A binder for this site on YosR, the SPBc2 prophage-derived thioredoxin-like protein, must cover exposed hydrophobic side chains while accommodating the hydroxyls, charges and loop backbone around them, which cost energy to take out of water.

Target sequence: MKVQVLTTPGCSTCNTLEKMLEKLGIHYDLIDVTEEPEFLEKYPIFTAPGLVIDDKLEFVGIPKLVELEKKLSK

Starting antibody Fv: VH: QVQLVQSGAEVKKPGASVKVSCKAFGYDFTSGEVHWVRQAPGQGLEWVGWIFPPLGDTNYAQKFQGRVTMTRDTSISTAYMELSRLRSDDTAVYYCARLEYDEETPEITAYWGQGTMVTVSS VL: DIQMTQSPSSVSASVGDRVTIACRASQSVYYFLNWYQQRPGKAPQLLIYAASRLQSGVPSRFSGSGSGTDFTLTINSLQPEDFATYYCQQLLSPPLTFGGGTKLEIK

Modelled complex:
């Protein structure tokens, strides 16, 4: 399972998502969209963070924990 | 329905401090940043900063660094902005604002407080 | 800091006219740009987010376009209630700066 967190500069909500993923024991990559702007073309997020799971944009912003757990447990 | 309600107008002397409150109703206070934006009479909008309520992390525009403090009380869904060492050019309406993302519709909605007039005069 | 420059600073137009308002960023903000309408004495209201996405409940005569550094807000078939000041704001990175505003006056 490939998990990527799309971030923007200074994103404090991104830190919250990272902590949620770490608490769940999930490995993830951080993608700063200003360093890798092709991610915005593929995953047009309205706001950070974006959560991409197996090449699909699954969440924008901070997901509810129960919804995040459901998506990650499959 | 989602609503942001701010504290009432304030009149202050130069050198004083002001603390403006912004109480949230009808949404998850912890799901994103609360922004503070000001507008001097007859002027445009100026971003002051934000606070992220779960962590209390803040980001301030450089011109306010050292004079502004943003805090929150999550138990009453309230954000605060305190501006110290007031000068006459701090006279403005101060707004709190919130952008909310709804995954079901996928869209952004913005909510603005009604504004708090802060007048700084001797 | 990313500077946002709006033009024109004011415009006077008639009901039914097509009006365009420009916003330029000093560096790329990609599509992280919002447009707001502010009626006199009121808080701003979101019209458009992500450069081109119309907020729910906003009339379809409003549209936004552009990406990177150059953005436009267009009002087709101007209505009397469109008398207001319009602001752009970049949302890429703090400080989340606004443009200087464009005052639209209806003849």
């Amino acid at each position: 399972m490939k998990v990527q967190v799309l971030t923007t500069p200074g994103c404090s909500t991104c830190n919250t998502l990272e902590k949620m993923l770490e608490k769940l024991g999930i490995h993830y990559d951080l993608i700063d969209v200003t360093e890798e702007p092709e991610f915005l073309e593929k995953y047009p997020i309205f706001t950070a963070p974006g959560l991409v799971i197996d090449d699909k944009l699954e969440f924008v912003g901070i997901p509810k924990l129960v919804e995040l757990e459901k998506k990650l447990s499959k | 329905q989602v609503q942001l309600v701010q504290s009432g107008a304030e009149v202050k002397k130069p050198g004083a401090s002001v603390k403006v409150s912004c109480k949230a109703f009808g949404y998850d206070f912890t799901s994103g940043e609360v922004h503070w934006v000001r507008q001097a009479p007859g002027q445009g909008l100026e971003w002051v900063g934000w606070i992220f309520p779960p962590l209390g992390d803040t980001n301030y525009a450089q011109k306010f660094q050292g004079r502004v403090t943003m805090t929150r009380d999550t138990s009453i869904s309230t954000a605060y902005m305190e501006l110290s060492r007031l000068r006459s050019d701090d006279t403005a309406v101060y707004y709190c604002a919130r952008l909310e993302y709804d995954e079901e519709t996928p869209e952004i909605t913005a909510y603005w407080g009604q504004g708090t007039m802060v007048t700084v005069s001797s | 800091d990313i500077q946002m420059t709006q033009s024109p600073s004011s415009v006077s137009a008639s009901v039914g006219d097509r009006v365009t308002i420009a916003c330029r960023a000093s560096q790329s903000v990609y599509y992280f740009l919002n447009w707001y309408q502010q009626r006199p004495g009121k808080a701003p209201q979101l019209l458009i987010y992500a450069a081109s996405r119309l907020q729910s409940g906003v009339p379809s005569r409003f549209s936004g376009s552009g990406s990177g550094t150059d953005f436009t807000l267009t009002i087709n078939s101007l209505q009397p209630e469109d008398f207001a000041t319009y602001y752009c704001q970049q949302l890429l990175s703090p400080p989340l700066t606004f443009g200087g505003g464009t005052k639209l006056e209806i003849k």

All structures and effects on binding here were computed, and none was tested experimentally. Numbering runs sequentially along each chain. Binder residues are marked heavy-chain or light-chain, and each trial was compared with the working design, meaning the best one up to that point.

Predicted affinity for the light-chain Y31S variant went down. In CDR-L1, the tyrosine had rested against target L40, P44 and I45 and hydrogen-bonded to the I45 backbone. Serine only grazed target L40, and the binding pose shifted. Serine was probably too short to put its hydroxyl in the same place, and tyrosine stayed.

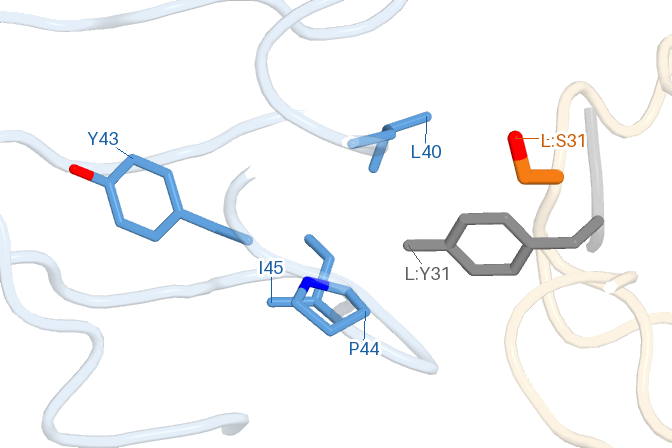
Light-chain Y31S beside target L40, P44 and I45, with the old side chain gray, the new one orange and target residues blue. These views use one predicted model apiece and draw its polar contacts as dashes; only those that persist from model to model count as bonds in the text.

The next trial modeled heavy-chain I108L, which appeared to enhance binding greatly and was carried forward. The local contacts did not explain this: isoleucine in CDR-H3 had touched target F46, whereas leucine made no consistent contact. The benefit may have been indirect, since heavy-chain W50, L55 and D57 picked up contacts with target S12, M20 and T16, respectively.

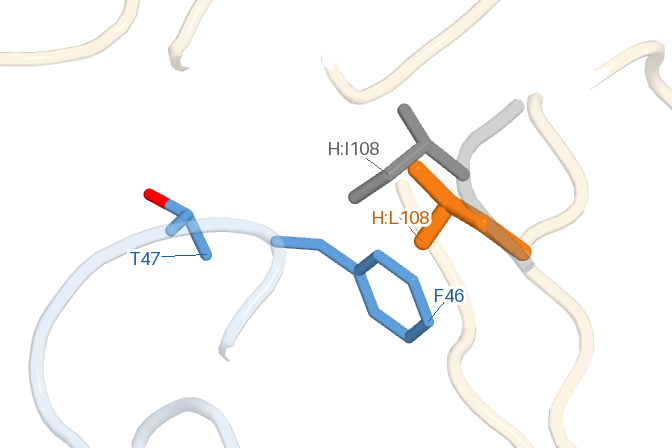
Heavy-chain I108L near target F46 and T47.

Consider light-chain Y30I, which left predicted binding about the same. Isoleucine kept this CDR-L1 position against target T34 and L40 but gave up a hydrogen bond to the T34 backbone, suggesting that the bond added little on balance. The working design kept tyrosine.

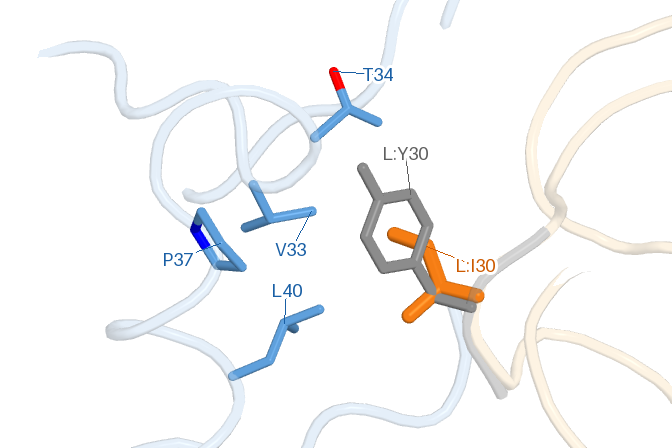
Light-chain Y30I with target V33, T34, P37 and L40.

Following light-chain P94H, modeled binding was enhanced. Proline in CDR-L3 had only brushed target G10, C11 and S12. Histidine settled against target C11, S12 and T13, with hydrogen bonds to the G10 and S12 backbones and the S12 side chain. A larger, polar residue plausibly suited this turn into a helix, although light-chain F32 and L91 also gained contacts. The substitution joined the working design.

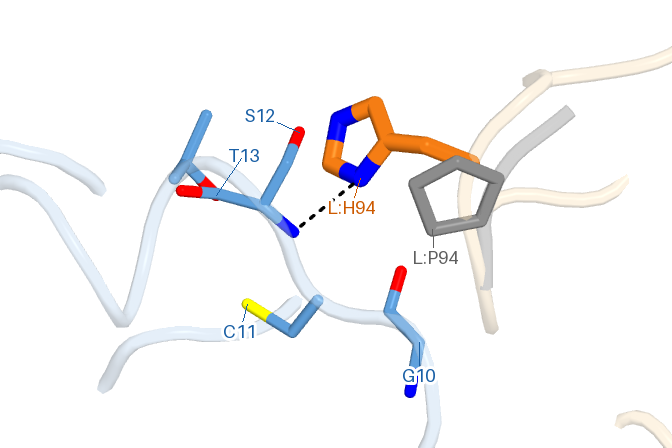
Light-chain P94H with target G10, C11, S12 and T13.

When light-chain F32S went into the binder, predicted affinity fell sharply. The CDR-L1 phenylalanine had been nestled among target T8, V33, L40, I45, F46 and T47, of which serine reached only F46. A new hydrogen bond to that residue's backbone apparently could not repay so much lost packing, and the substitution was discarded.

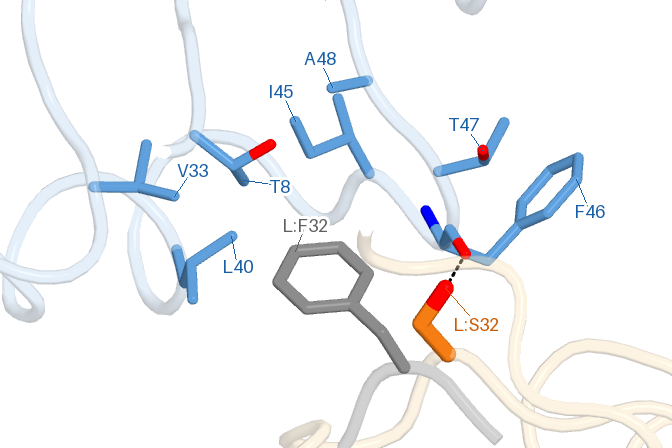
Light-chain F32S among target T8, V33, L40, I45, F46 and T47.

The heavy-chain F52L variant was one to drop, with far weaker predicted binding. In CDR-H2, leucine still met target T16 and I62 but lost the ring's contact with M20. Heavy-chain L55 also came off that methionine, and heavy-chain W50 lost its hydrogen bond to target S12, so the ring may have helped seat the whole loop.

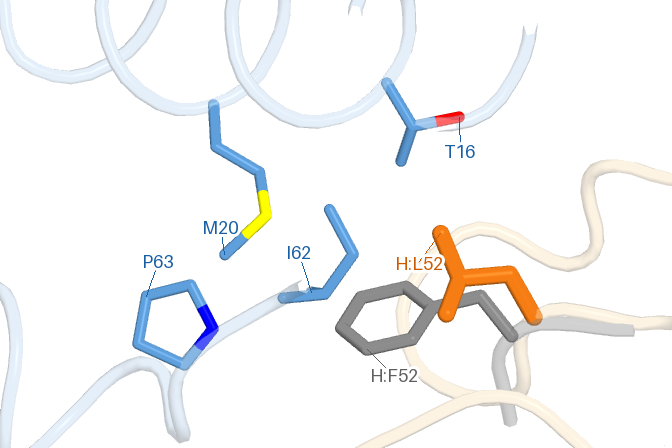
Heavy-chain F52L beside target T16, M20 and I62.

Computed affinity for the light-chain L92Y variant stayed roughly level. Both residues lay against target T8 and bonded to it through the CDR-L3 backbone. Tyrosine also reached target P9 and T34, but light-chain Y30 lost its hydrogen bond to the latter, perhaps offsetting the gain. Leucine was retained.

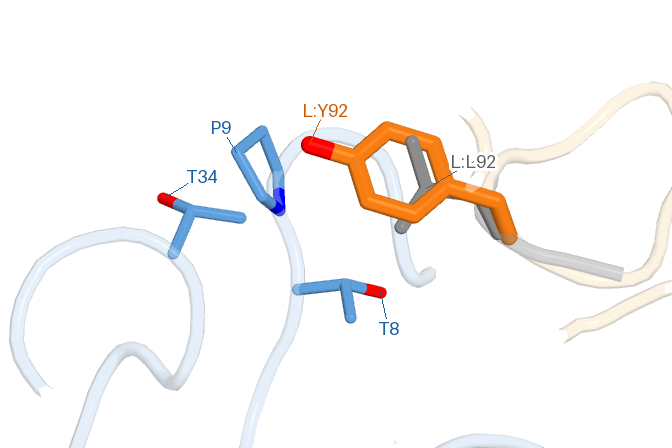
Light-chain L92Y with target T8, P9 and T34.

Light-chain H94Y was modeled next and appeared to leave binding essentially unaffected. Tyrosine traded histidine's hydrogen bonds with target G10 and S12 for one with T13, while staying against C11. That suggested the earlier gain over proline did not require histidine's exact network, and another polar aromatic could serve. Histidine remained in place.

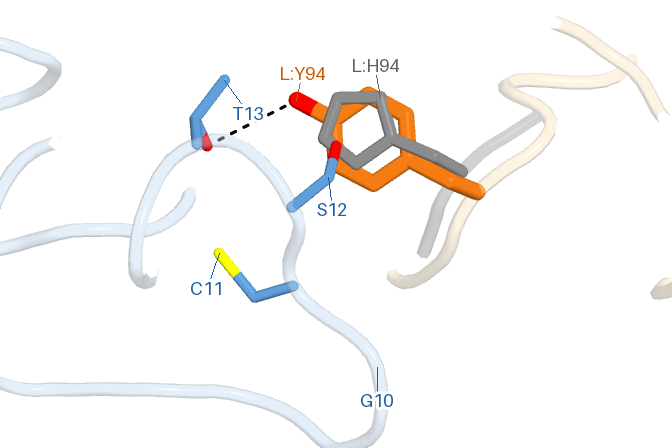
Light-chain H94Y beside target G10, C11, S12 and T13.

Take heavy-chain F52M, which made predicted binding much worse and was rejected. Like leucine, methionine held on to target T16 and I62 while both it and heavy-chain L55 lost M20. Hydrophobicity alone therefore seemed insufficient, and the broad, rigid shape of phenylalanine probably mattered.

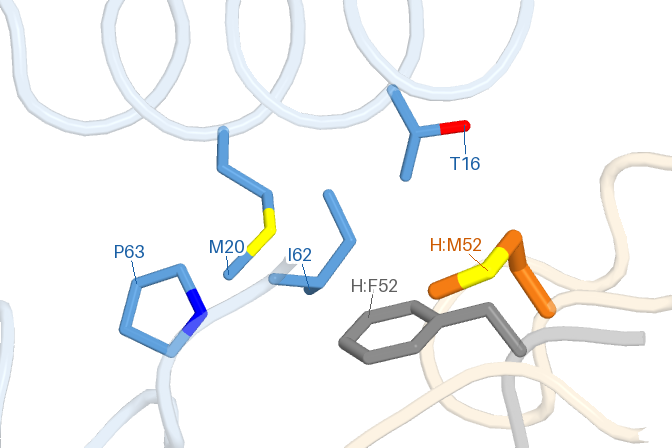
Heavy-chain F52M with target T16, M20, I62 and P63.

After heavy-chain D57Q, computed binding was reduced. The CDR-H2 aspartate had hydrogen-bonded to target T16 and formed a salt bridge with K19 on the same helix. Glutamine, longer and uncharged, hardly engaged either, which probably accounted for the loss. Aspartate was kept.

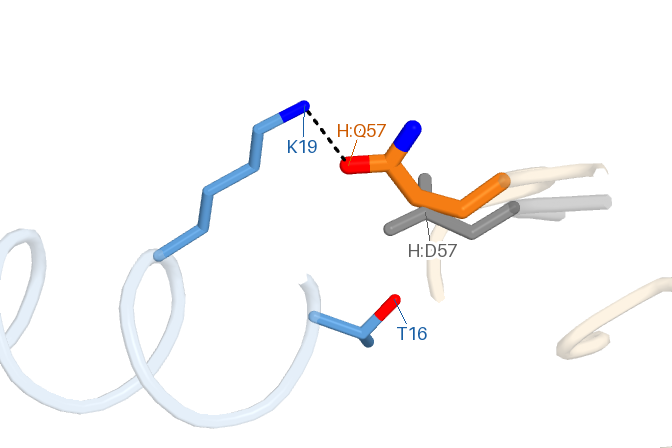
Heavy-chain D57Q with target T16 and K19.

With heavy-chain G32Y in the binder, predicted affinity fell. The CDR-H1 glycine had only skimmed target I62, whereas tyrosine leaned on K64 and hydrogen-bonded to it. However, heavy-chain W50 lost its bond to target S12, and light-chain F32 and S93 came away from target V33 and G10. Fitting the ring in may have cost more than it returned, and glycine stayed.

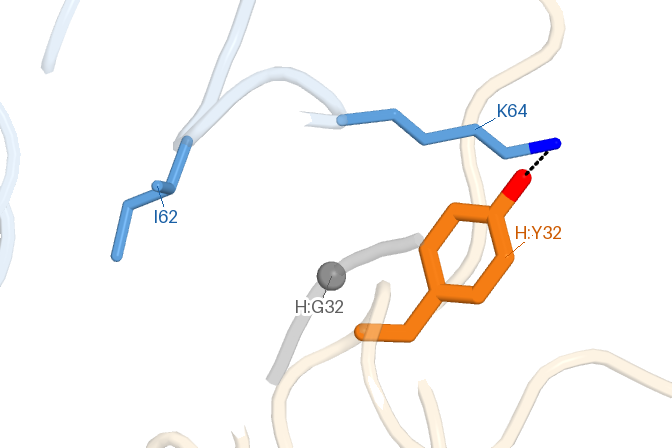
Heavy-chain G32Y near target I62 and K64.

The heavy-chain P54D variant was a keeper, predicted to bind better. Proline in CDR-H2 had made no lasting contact, while aspartate lay against target K64 and hydrogen-bonded to the L65 backbone. A carboxylate plausibly suited a backbone amide next to a lysine. Heavy-chain T30 and E33 also gained hydrogen bonds to target K64 and the I62 backbone, respectively, although heavy-chain F52 left target T16. This became the working design.

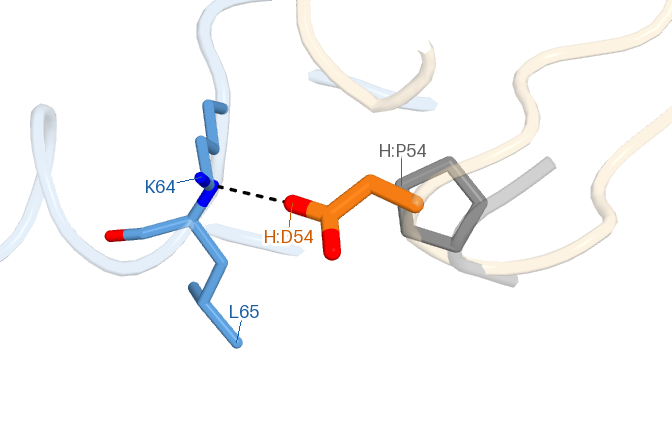
Heavy-chain P54D beside target K64 and L65.

When light-chain Y31S was tried on this working design, predicted affinity went down again. Tyrosine had covered target L40 and I45 and bonded to the I45 backbone, while serine found no regular partner. The substitutions adopted in between had apparently not made the tyrosine dispensable, and it was retained.

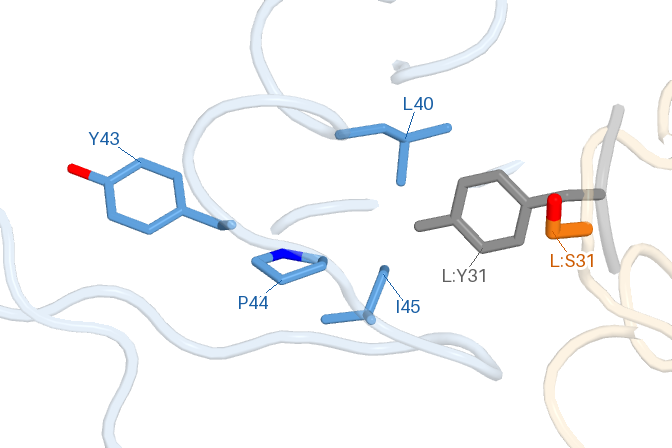
Light-chain Y31S with target L40, Y43, P44 and I45.

Another trial modeled heavy-chain W50S, which appeared to impair binding severely. The CDR-H2 tryptophan had spanned target S12, T13 and I62 and hydrogen-bonded to S12. Serine held none of these, and heavy-chain E33 lost its contact with target T13 and its bond to the I62 backbone. The indole probably supplied both bulk and a well-placed donor, and it stayed.

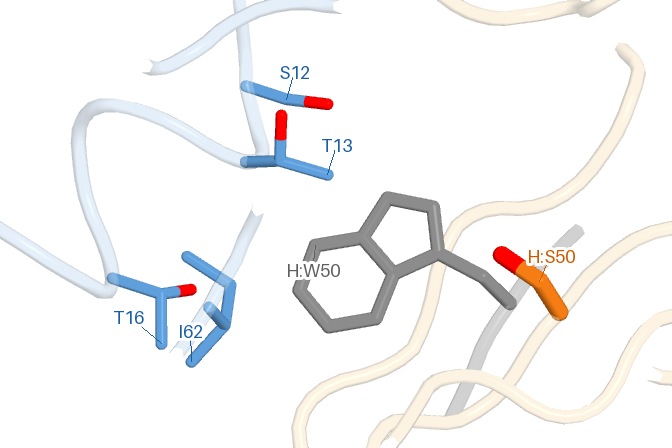
Heavy-chain W50S with target S12, T13, T16 and I62.

Consider light-chain F32S in this newer background, where it again greatly worsened predicted binding. The ring's packing against target T8, V33, L40, I45 and T47 disappeared, leaving serine against F46 with a hydrogen bond to its backbone. The added heavy-chain contacts apparently could not compensate, so phenylalanine remained.

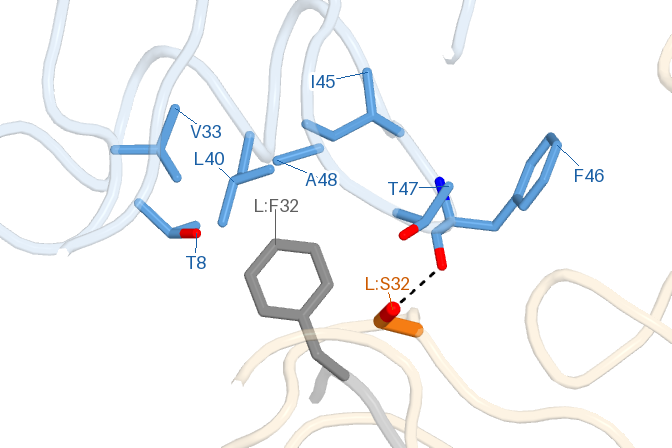
Light-chain F32S amid target T8, V33, L40, I45, F46 and T47.

Following heavy-chain E104D, modeled binding was essentially unaltered. The CDR-H3 glutamate had formed a salt bridge with target K56, which the shorter aspartate did not maintain. That pair may have been worth little more than leaving both charges in water. The working design kept glutamate.

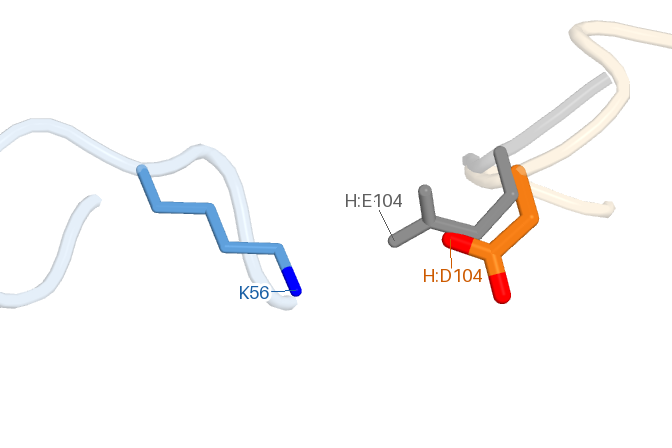
Heavy-chain E104D near target K56.

The best design overall carried heavy-chain P54D/I108L and light-chain P94H. It was predicted to bind far better than the starting antibody, and its interface was modeled with confidence.

Final antibody Fv: VH: QVQLVQSGAEVKKPGASVKVSCKAFGYDFTSGEVHWVRQAPGQGLEWVGWIFPDLGDTNYAQKFQGRVTMTRDTSISTAYMELSRLRSDDTAVYYCARLEYDEETPELTAYWGQGTMVTVSS VL: DIQMTQSPSSVSASVGDRVTIACRASQSVYYFLNWYQQRPGKAPQLLIYAASRLQSGVPSRFSGSGSGTDFTLTINSLQPEDFATYYCQQLLSHPLTFGGGTKLEIK

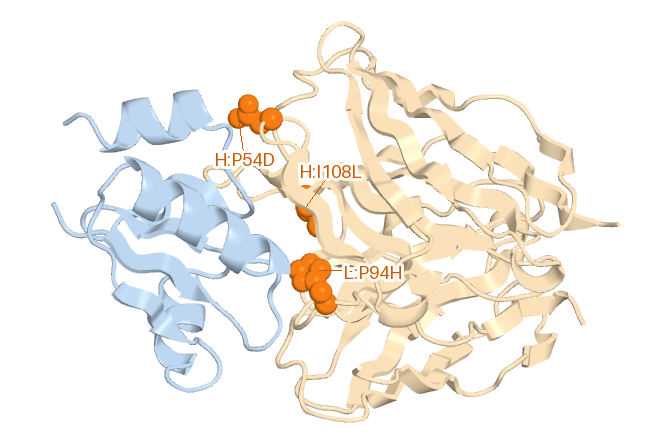
The whole final complex, with the target pale blue, the binder pale orange and the side chains that differ from the start as orange spheres.

For this target, the predictions favored aromatic side chains on two patches. Light-chain Y31 and F32 covered the surface around target L40 and I45, with the tyrosine also bonding to backbone. Heavy-chain W50 and F52 covered target S12, T13, M20 and I62. Leucine was strongly preferred to isoleucine at heavy-chain 108 and touched target F46 in the final model, though the reason for the preference remained unclear.

Around that core, the models favored a polar ring, histidine or tyrosine, at light-chain 94 beside target C11. They also favored aspartates at heavy-chain 54, facing target K64 and L65, and heavy-chain 57, facing target T16 and K19. Light-chain 30 and 92 and heavy-chain 104 each tolerated the one alternative tried. The changes to avoid, by these predictions, were shrinking the core aromatics to serine, replacing the heavy-chain F52 ring with leucine or methionine, exchanging heavy-chain D57 for glutamine, and putting a bulky tyrosine in place of heavy-chain G32.